Target, a DUF1902 domain-containing protein from Pseudomonadota (possibly one domain of it): MLRIFYMDDCEWWIGDATEAEMIAAFQDEYGEREGMEDEVYALSDDLLDSTPFYYDENDLSLTRTFREQLALEDHNDPTPRLFAGTEW

Starting binder, a 118-residue nanobody (VHH): QVQLQESGGGLVQAGGSLRLSCAASGYTPAIIATGWYRQAPGKEREFVAAIYWTGRTEYADSVKGRFTISRDNAKNTVYLQMNSLKPEDTAVYYCAAGVMSRGRDPYWGQGTQVTVSS

Predicted starting complex, target first:
């Protein structure tokens, strides 16, 4: 089952994977980083329902919750991948 | 959508201090990172400091211990307190804000000049 993970202060990822697998995929993309197992976590139900997803890049007033966006994702694709964040 | 306005730049003697401000307006709840970059004449723009929605801060090695980034959420404003300024800190300082989206570049302010005389 797909879950949303806080990866760092800039990025949330989605995947049907363990925290360790999510970390491995993230490090495959961005390089090795120590201590991620102390910082990465799957989002709670409260956070899924309270965190806004900005789905229209031309109109930031348009949001849905992370839970609502999760329901719209491809649930046949388990691959760890970017869900939301910013290029910093 | 998000507008950033820097202020607080100017001319200061080496060893002096300045405080830069970056006021955000528009859809500020979308901002998850705010920070400062600087660009000296003939050089690449370089990272200076950032503050994240969690309150975590990050600094370039060249400014650690001298610069402090902070945030006033009531005013939607991020500050850069610059102490013990050196001539090599002379640059245009740009405020940048990263919004929560899928792949969007940061918003940028127009920059404020900081000049440190010896």
């Amino acid at each position: 089952m797909l879950r949303i993970f806080y990866m760092d202060d800039c990025e949330w990822w989605i995947g049907d994977a363990t925290e360790a697998e999510m970390i491995a995929a993230f490090q495959d993309e961005y390089g090795e980083r120590e201590g991620m197992e102390d910082e990465v976590y799957a989002l709670s139900d409260d956070l899924l329902d309270s965190t806004p997803f900005y789905y229209d890049e031309n109109d930031l007033s348009l949001t849905r919750t992370f839970r609502e966006q999760l329901a719209l994702e491809d649930h046949n694709d388990p691959t760890p991948r970017l869900f939301a964040g910013t290029e910093w | 959508q998000v507008q950033l306005q820097e202020s607080g730049g100017g001319l200061v003697q080496a060893g002096g201090s300045l405080r830069l401000s970056c006021a955000a307006s528009g859809y500020t709840p979308a901002i998850i990172a705010t920070g400062w970059y600087r660009q000296a004449p003939g050089k690449e723009r370089e990272f200076v400091a950032a503050i994240y929605w969690t309150g975590r801060t990050e600094y370039a090695d060249s400014v650690k211990g001298r610069f402090t980034i902070s945030r006033d959420n009531a005013k939607n404003t991020v500050y850069l307190q610059m102490n013990s300024l050196k001539p090599e800190d002379t640059a245009v300082y740009y405020c940048a804000a990263g919004v929560m989206s899928r792949g969007r570049d940061p918003y940028w302010g127009q920059g404020t000049q900081v000049t440190v005389s010896s």

Residues are numbered sequentially along each chain, not by an antibody scheme. The site on the target combines aromatic side chains (Tyr6, Trp12, Tyr54, Phe66), acidic ones (Asp9, Glu57, Glu73) and the C-terminal stretch from Leu82 to Trp88. The starting binder engages it with all three complementarity-determining regions (CDRs). All structures and changes in binding described here are predictions, and none has been measured.

In trial 1, swapping A30I into CDR1 of the starting design is predicted to impair binding. Ala30 rests against target Tyr54, whereas isoleucine packs on target Pro52 and hydrogen-bonds to Tyr54 through its backbone. Two hydrogen bonds elsewhere disappear, suggesting that the larger side chain shifts the fit.

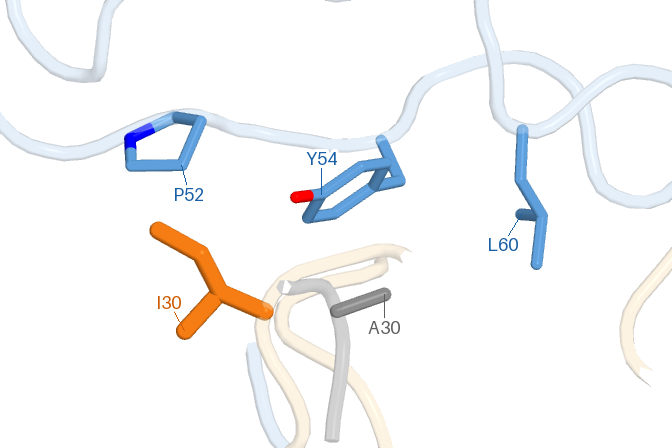
A30I near target Pro52, Tyr54 and Leu60, with the old side chain gray, the new one orange and target residues blue. These views use one predicted model apiece and draw its polar contacts as dashes; the text goes by what most predictions agree on, which may be fewer bonds.

In trial 2, the G98K and P106A variant is expected to bind far more weakly than the running best. The original CDR3 residues only graze the target around Trp88. The variant yields no reliable model of the complex, and neither substitution can be singled out.

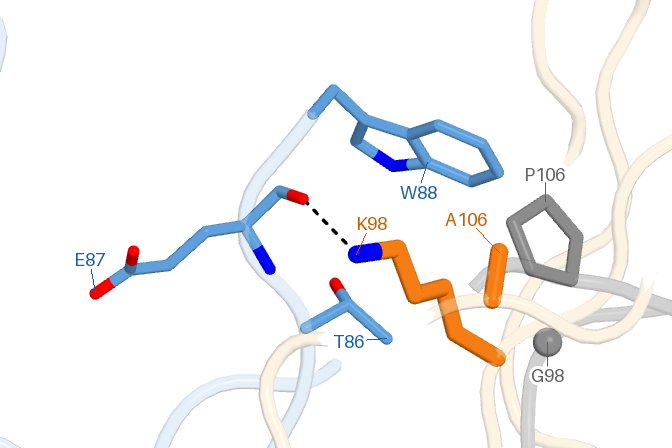
G98K and P106A with target Thr86, Glu87 and Trp88.

For trial 3, Y52F in CDR2, the prediction is essentially unchanged binding, so Tyr52 stays. Phenylalanine keeps the packing on target Asp9, Cys10 and Trp88 but gives up the hydrogen bond to Trp88. The hydroxyl therefore seems dispensable.

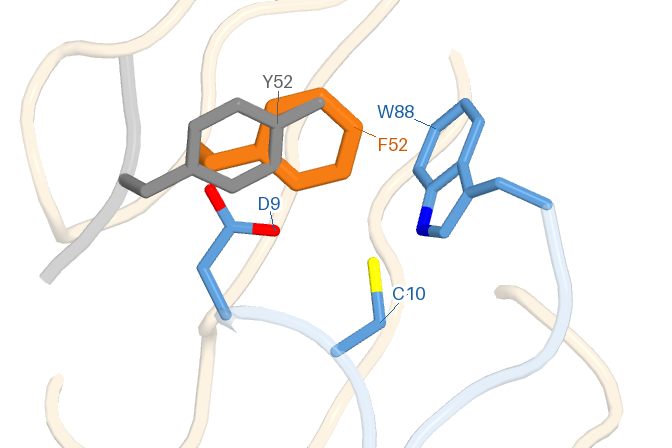
Y52F with target Asp9, Cys10 and Trp88.

In trial 4, Y52N hurts computed binding. Of the tyrosine's partners, asparagine reaches only target Cys10, and the binder's neighboring Trp53 and Thr54 lose their hydrogen bonds to target Asp9. Together with Y52F, this suggests that the aromatic ring supports both the local packing and the placement of CDR2.

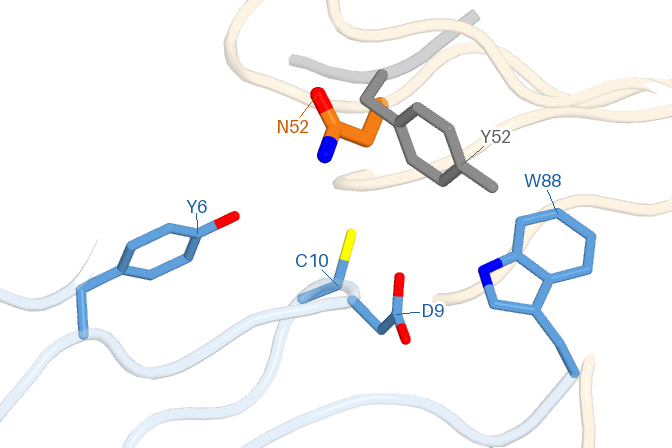
Y52N with target Tyr6, Asp9, Cys10 and Trp88.

In trial 5, introducing T34M and V99P is predicted to impair binding severely. Thr34 in CDR1 lies just within reach of target Trp88, and Val99 in CDR3 skims target Gly85 and Thr86. No dependable docked structure emerges. Proline could distort the loop, but its effect is inseparable from that of the methionine.

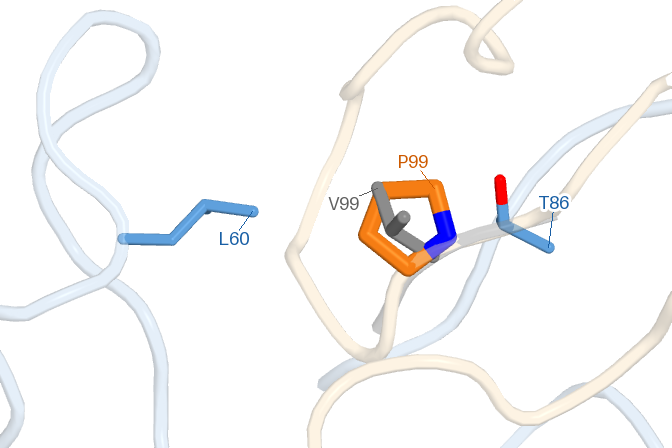
V99P with target Leu60 and Thr86.

In trial 6, the S101V variant has a stronger predicted association with the target and becomes the running best. Ser101 in CDR3 forms a backbone hydrogen bond with target Gly85, while valine instead packs on target Tyr54 and Glu57. The binder's Met100 and Gly103 take over the backbone pairing with Gly85. The gain plausibly comes from added nonpolar contact and this rearrangement.

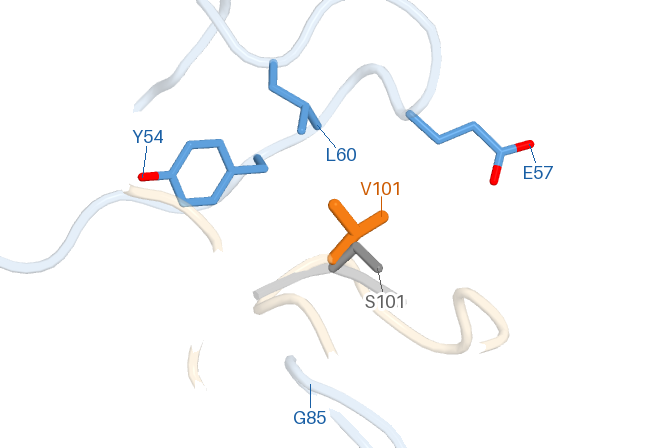
S101V with target Tyr54, Glu57, Leu60 and Gly85.

For trial 7, W53T with G103A, predicted binding is sharply down. Trp53 in CDR2 packs on target Asp9 and Trp12 and hydrogen-bonds to the Asp9 backbone, while Gly103 in CDR3 pairs with target Gly85. The variant cannot be placed with confidence. Either losing the large ring or restricting the glycine's flexible backbone could be responsible.

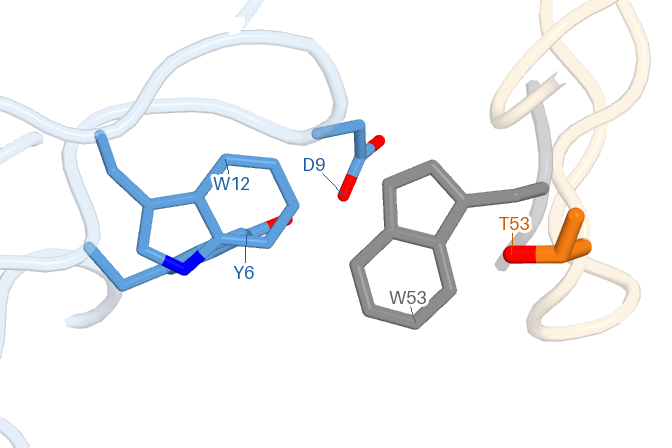
W53T with target Tyr6, Asp9 and Trp12.

In trial 8, R56K with G98L helps modelled binding, and both are carried forward. In CDR2, the salt bridge from Arg56 to target Asp9 gives way to a marginal lysine contact. In CDR3, where Gly98 only brushes target Trp88, leucine packs on Cys10, Thr86, Glu87 and Trp88. Filling this space may outweigh the lost salt bridge, although neither substitution is tested alone.

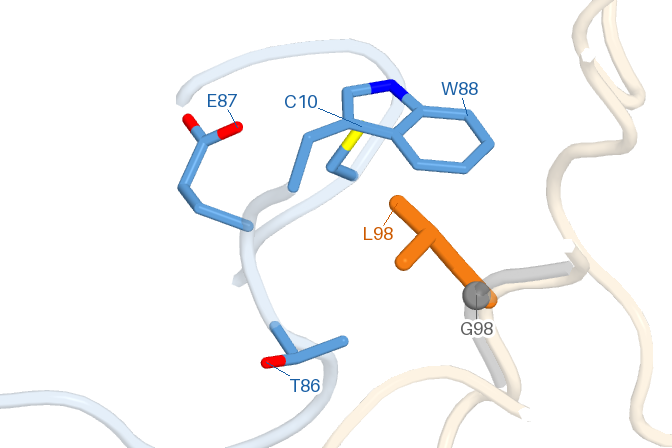
G98L with target Cys10, Thr86, Glu87 and Trp88.

In trial 9, placing I32T in CDR1 of the running best is predicted to impair binding. Both side chains pack on target Cys10 and Trp12, but the smaller, more polar threonine may suit that surface less well. The binder's Thr54 also loses contact with target Asp9, and the binder's Glu58 now lies near that same like-charged residue.

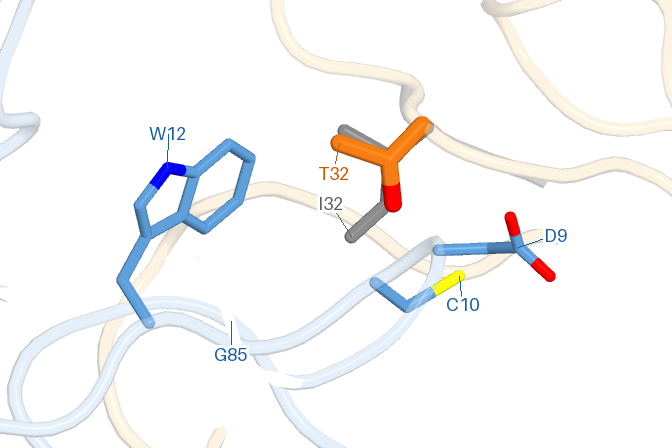
I32T with target Asp9, Cys10, Trp12 and Gly85.

In trial 10, the M100L variant is expected to bind more weakly than the running best. Met100 in CDR3 lies among target Trp12, Tyr54 and Phe66. Leucine keeps the first two but contacts Ala84 in place of Phe66, suggesting that methionine's long, unbranched chain fits this aromatic cluster better.

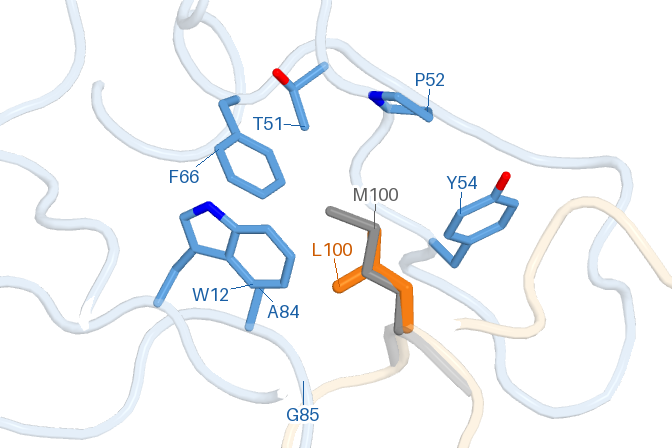
M100L with target Trp12, Thr51, Pro52, Tyr54, Phe66, Ala84 and Gly85.

For trial 11, L98G with M100R, the prediction is a steep drop in binding. Reverting to glycine gives up the leucine's packing on target Cys10 and Thr86 through Trp88. Arginine keeps methionine's aromatic partners, adds target Thr51 and forms a backbone bond with Tyr54, but brings a charge into largely nonpolar surroundings. Either change could account for the drop.

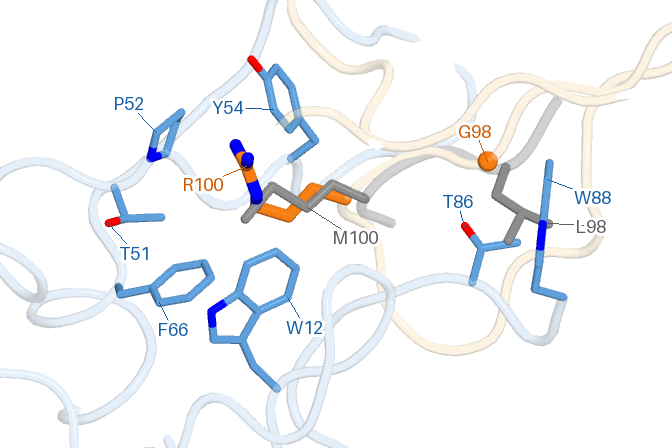
M100R and L98G with target Trp12, Thr51, Pro52, Tyr54, Phe66, Thr86 and Trp88.

In trial 12, Y27F in CDR1 is about neutral for predicted binding and is not adopted. Both rings pack on target Tyr54, Leu60 and Ser61, so the hydroxyl appears to contribute little.

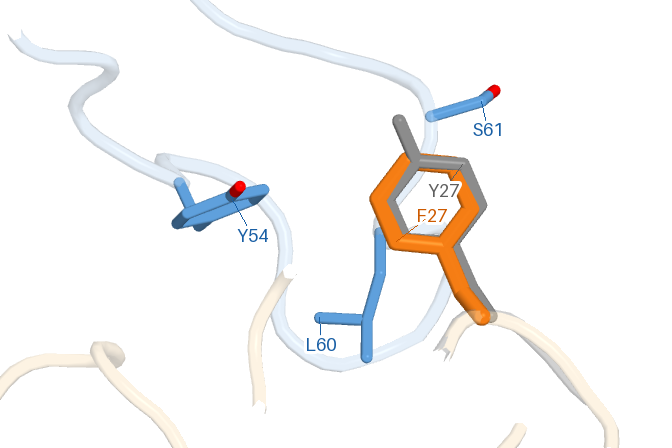
Y27F with target Tyr54, Leu60 and Ser61.

In trial 13, swapping in M100V is predicted to impair binding greatly. Valine still touches target Trp12 and Tyr54 and makes a backbone hydrogen bond to Gly85, but like leucine it misses Phe66. The larger penalty is consistent with a still shorter side chain leaving more of the cluster unfilled.

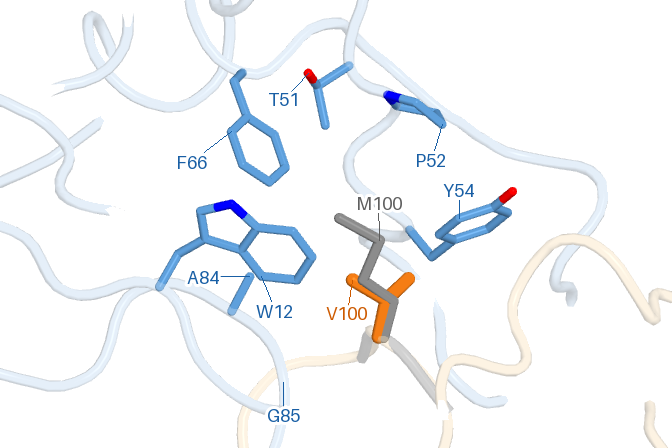
M100V with target Trp12, Thr51, Pro52, Tyr54, Phe66, Ala84 and Gly85.

In trial 14, the Y27G variant is computed to bind more strongly and becomes the running best. The ring's packing on target Tyr54, Leu60 and Ser61 disappears, leaving only a glancing contact with Leu60. The contacts do not explain the gain, though glycine might let CDR1 adopt a less strained shape.

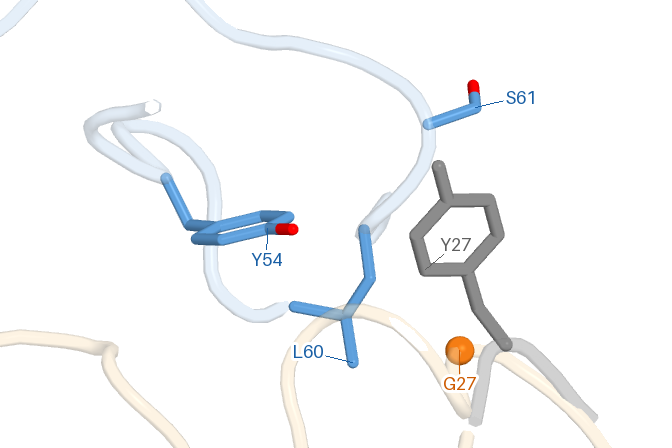
Y27G with target Tyr54, Leu60 and Ser61.

For trial 15, A30L, predicted binding is far lower. Leucine keeps the alanine's contact with target Tyr54 and adds Leu60, so the contacts alone give no reason for the decline. Since isoleucine also fares poorly here, the position probably has little room for bulk.

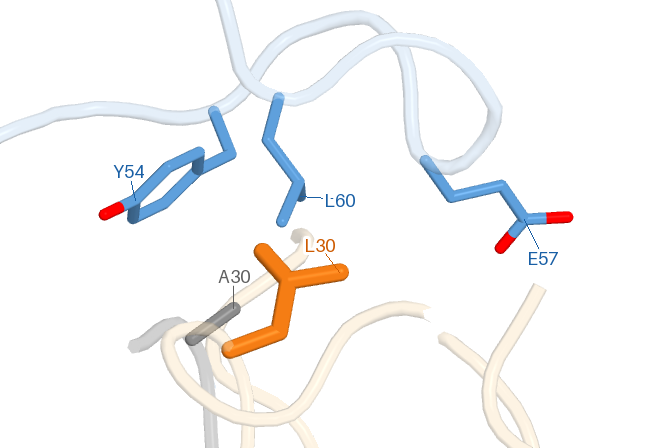
A30L with target Tyr54, Glu57 and Leu60.

In trial 16, A33K in CDR1 hurts modelled binding badly. Ala33 packs on target Trp88, whereas lysine contacts target Cys10. The binder's Tyr52 loses its hydrogen bond to Trp88, and its Leu98 no longer packs on target Glu87. A long, charged side chain likely disturbs the seating of the target's C terminus.

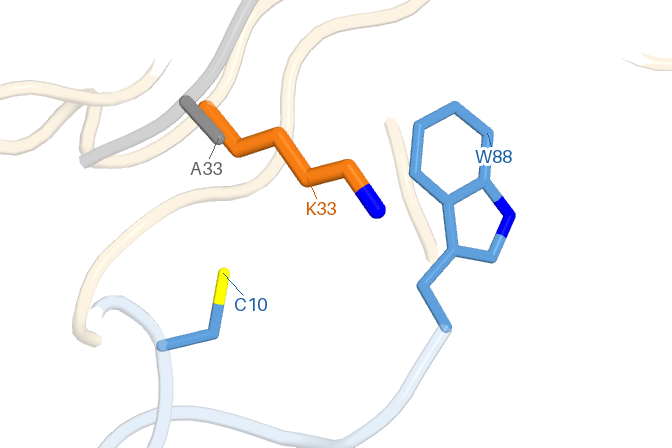
A33K with target Cys10 and Trp88.

In trial 17, introducing M100W and Y107K into CDR3 is predicted to impair binding severely. Met100 occupies the target's aromatic cluster, while Tyr107 has only fringe contact with target Glu57 and Leu60. No trustworthy complex is obtained. Tryptophan may be too large for the cluster, but the lysine cannot be excluded as the cause.

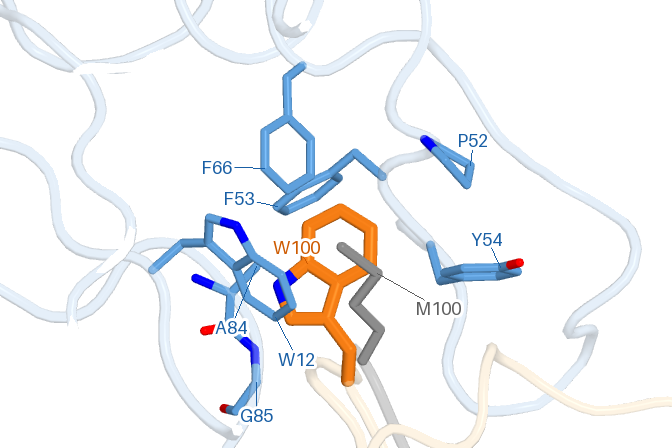
M100W laid onto the earlier design's pose, with target Trp12, Pro52, Phe53, Tyr54, Phe66, Ala84 and Gly85.

The overall best is the design from trial 14, which carries Y27G, R56K, G98L and S101V. Its interface is modelled with confidence, and its predicted binding is far better than that of the start.

Final binder: QVQLQESGGGLVQAGGSLRLSCAASGGTPAIIATGWYRQAPGKEREFVAAIYWTGKTEYADSVKGRFTISRDNAKNTVYLQMNSLKPEDTAVYYCAALVMVRGRDPYWGQGTQVTVSS

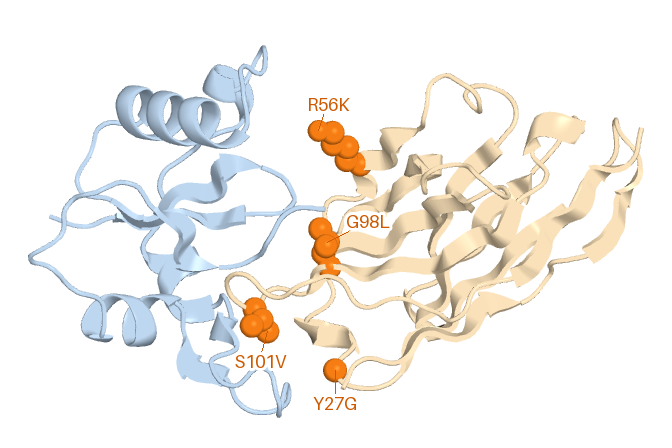
The final complex, with the target pale blue, the binder pale orange and side chains that differ from the start shown as orange spheres.

For this target, the predictions favor close, mostly nonpolar packing. Methionine at binder position 100 spans target Trp12, Tyr54 and Phe66, and valine is preferred to serine at 101. Target Trp88 is surrounded by the binder's Ala33, Tyr37, Ala50, Ala96 and Leu98, the last adopted only alongside Lys56. Near target Cys10, the models favor an aromatic ring at 52 and isoleucine over threonine at 32. Small residues suit CDR1 positions 27, 30 and 33.

The best model also retains Trp53 against target Tyr6 and Trp12, CDR3 backbone bonds to target Gly85, and salt bridges from Arg102 and Arg104 to target Glu73 and Glu57, respectively, though none is tested in isolation. The predictions argue against bulk at 30, lysine at 33, a small polar residue at 52 and shorter, branched side chains at 100. Although the target is acidic, they give no support to adding positive charge within its nonpolar patches.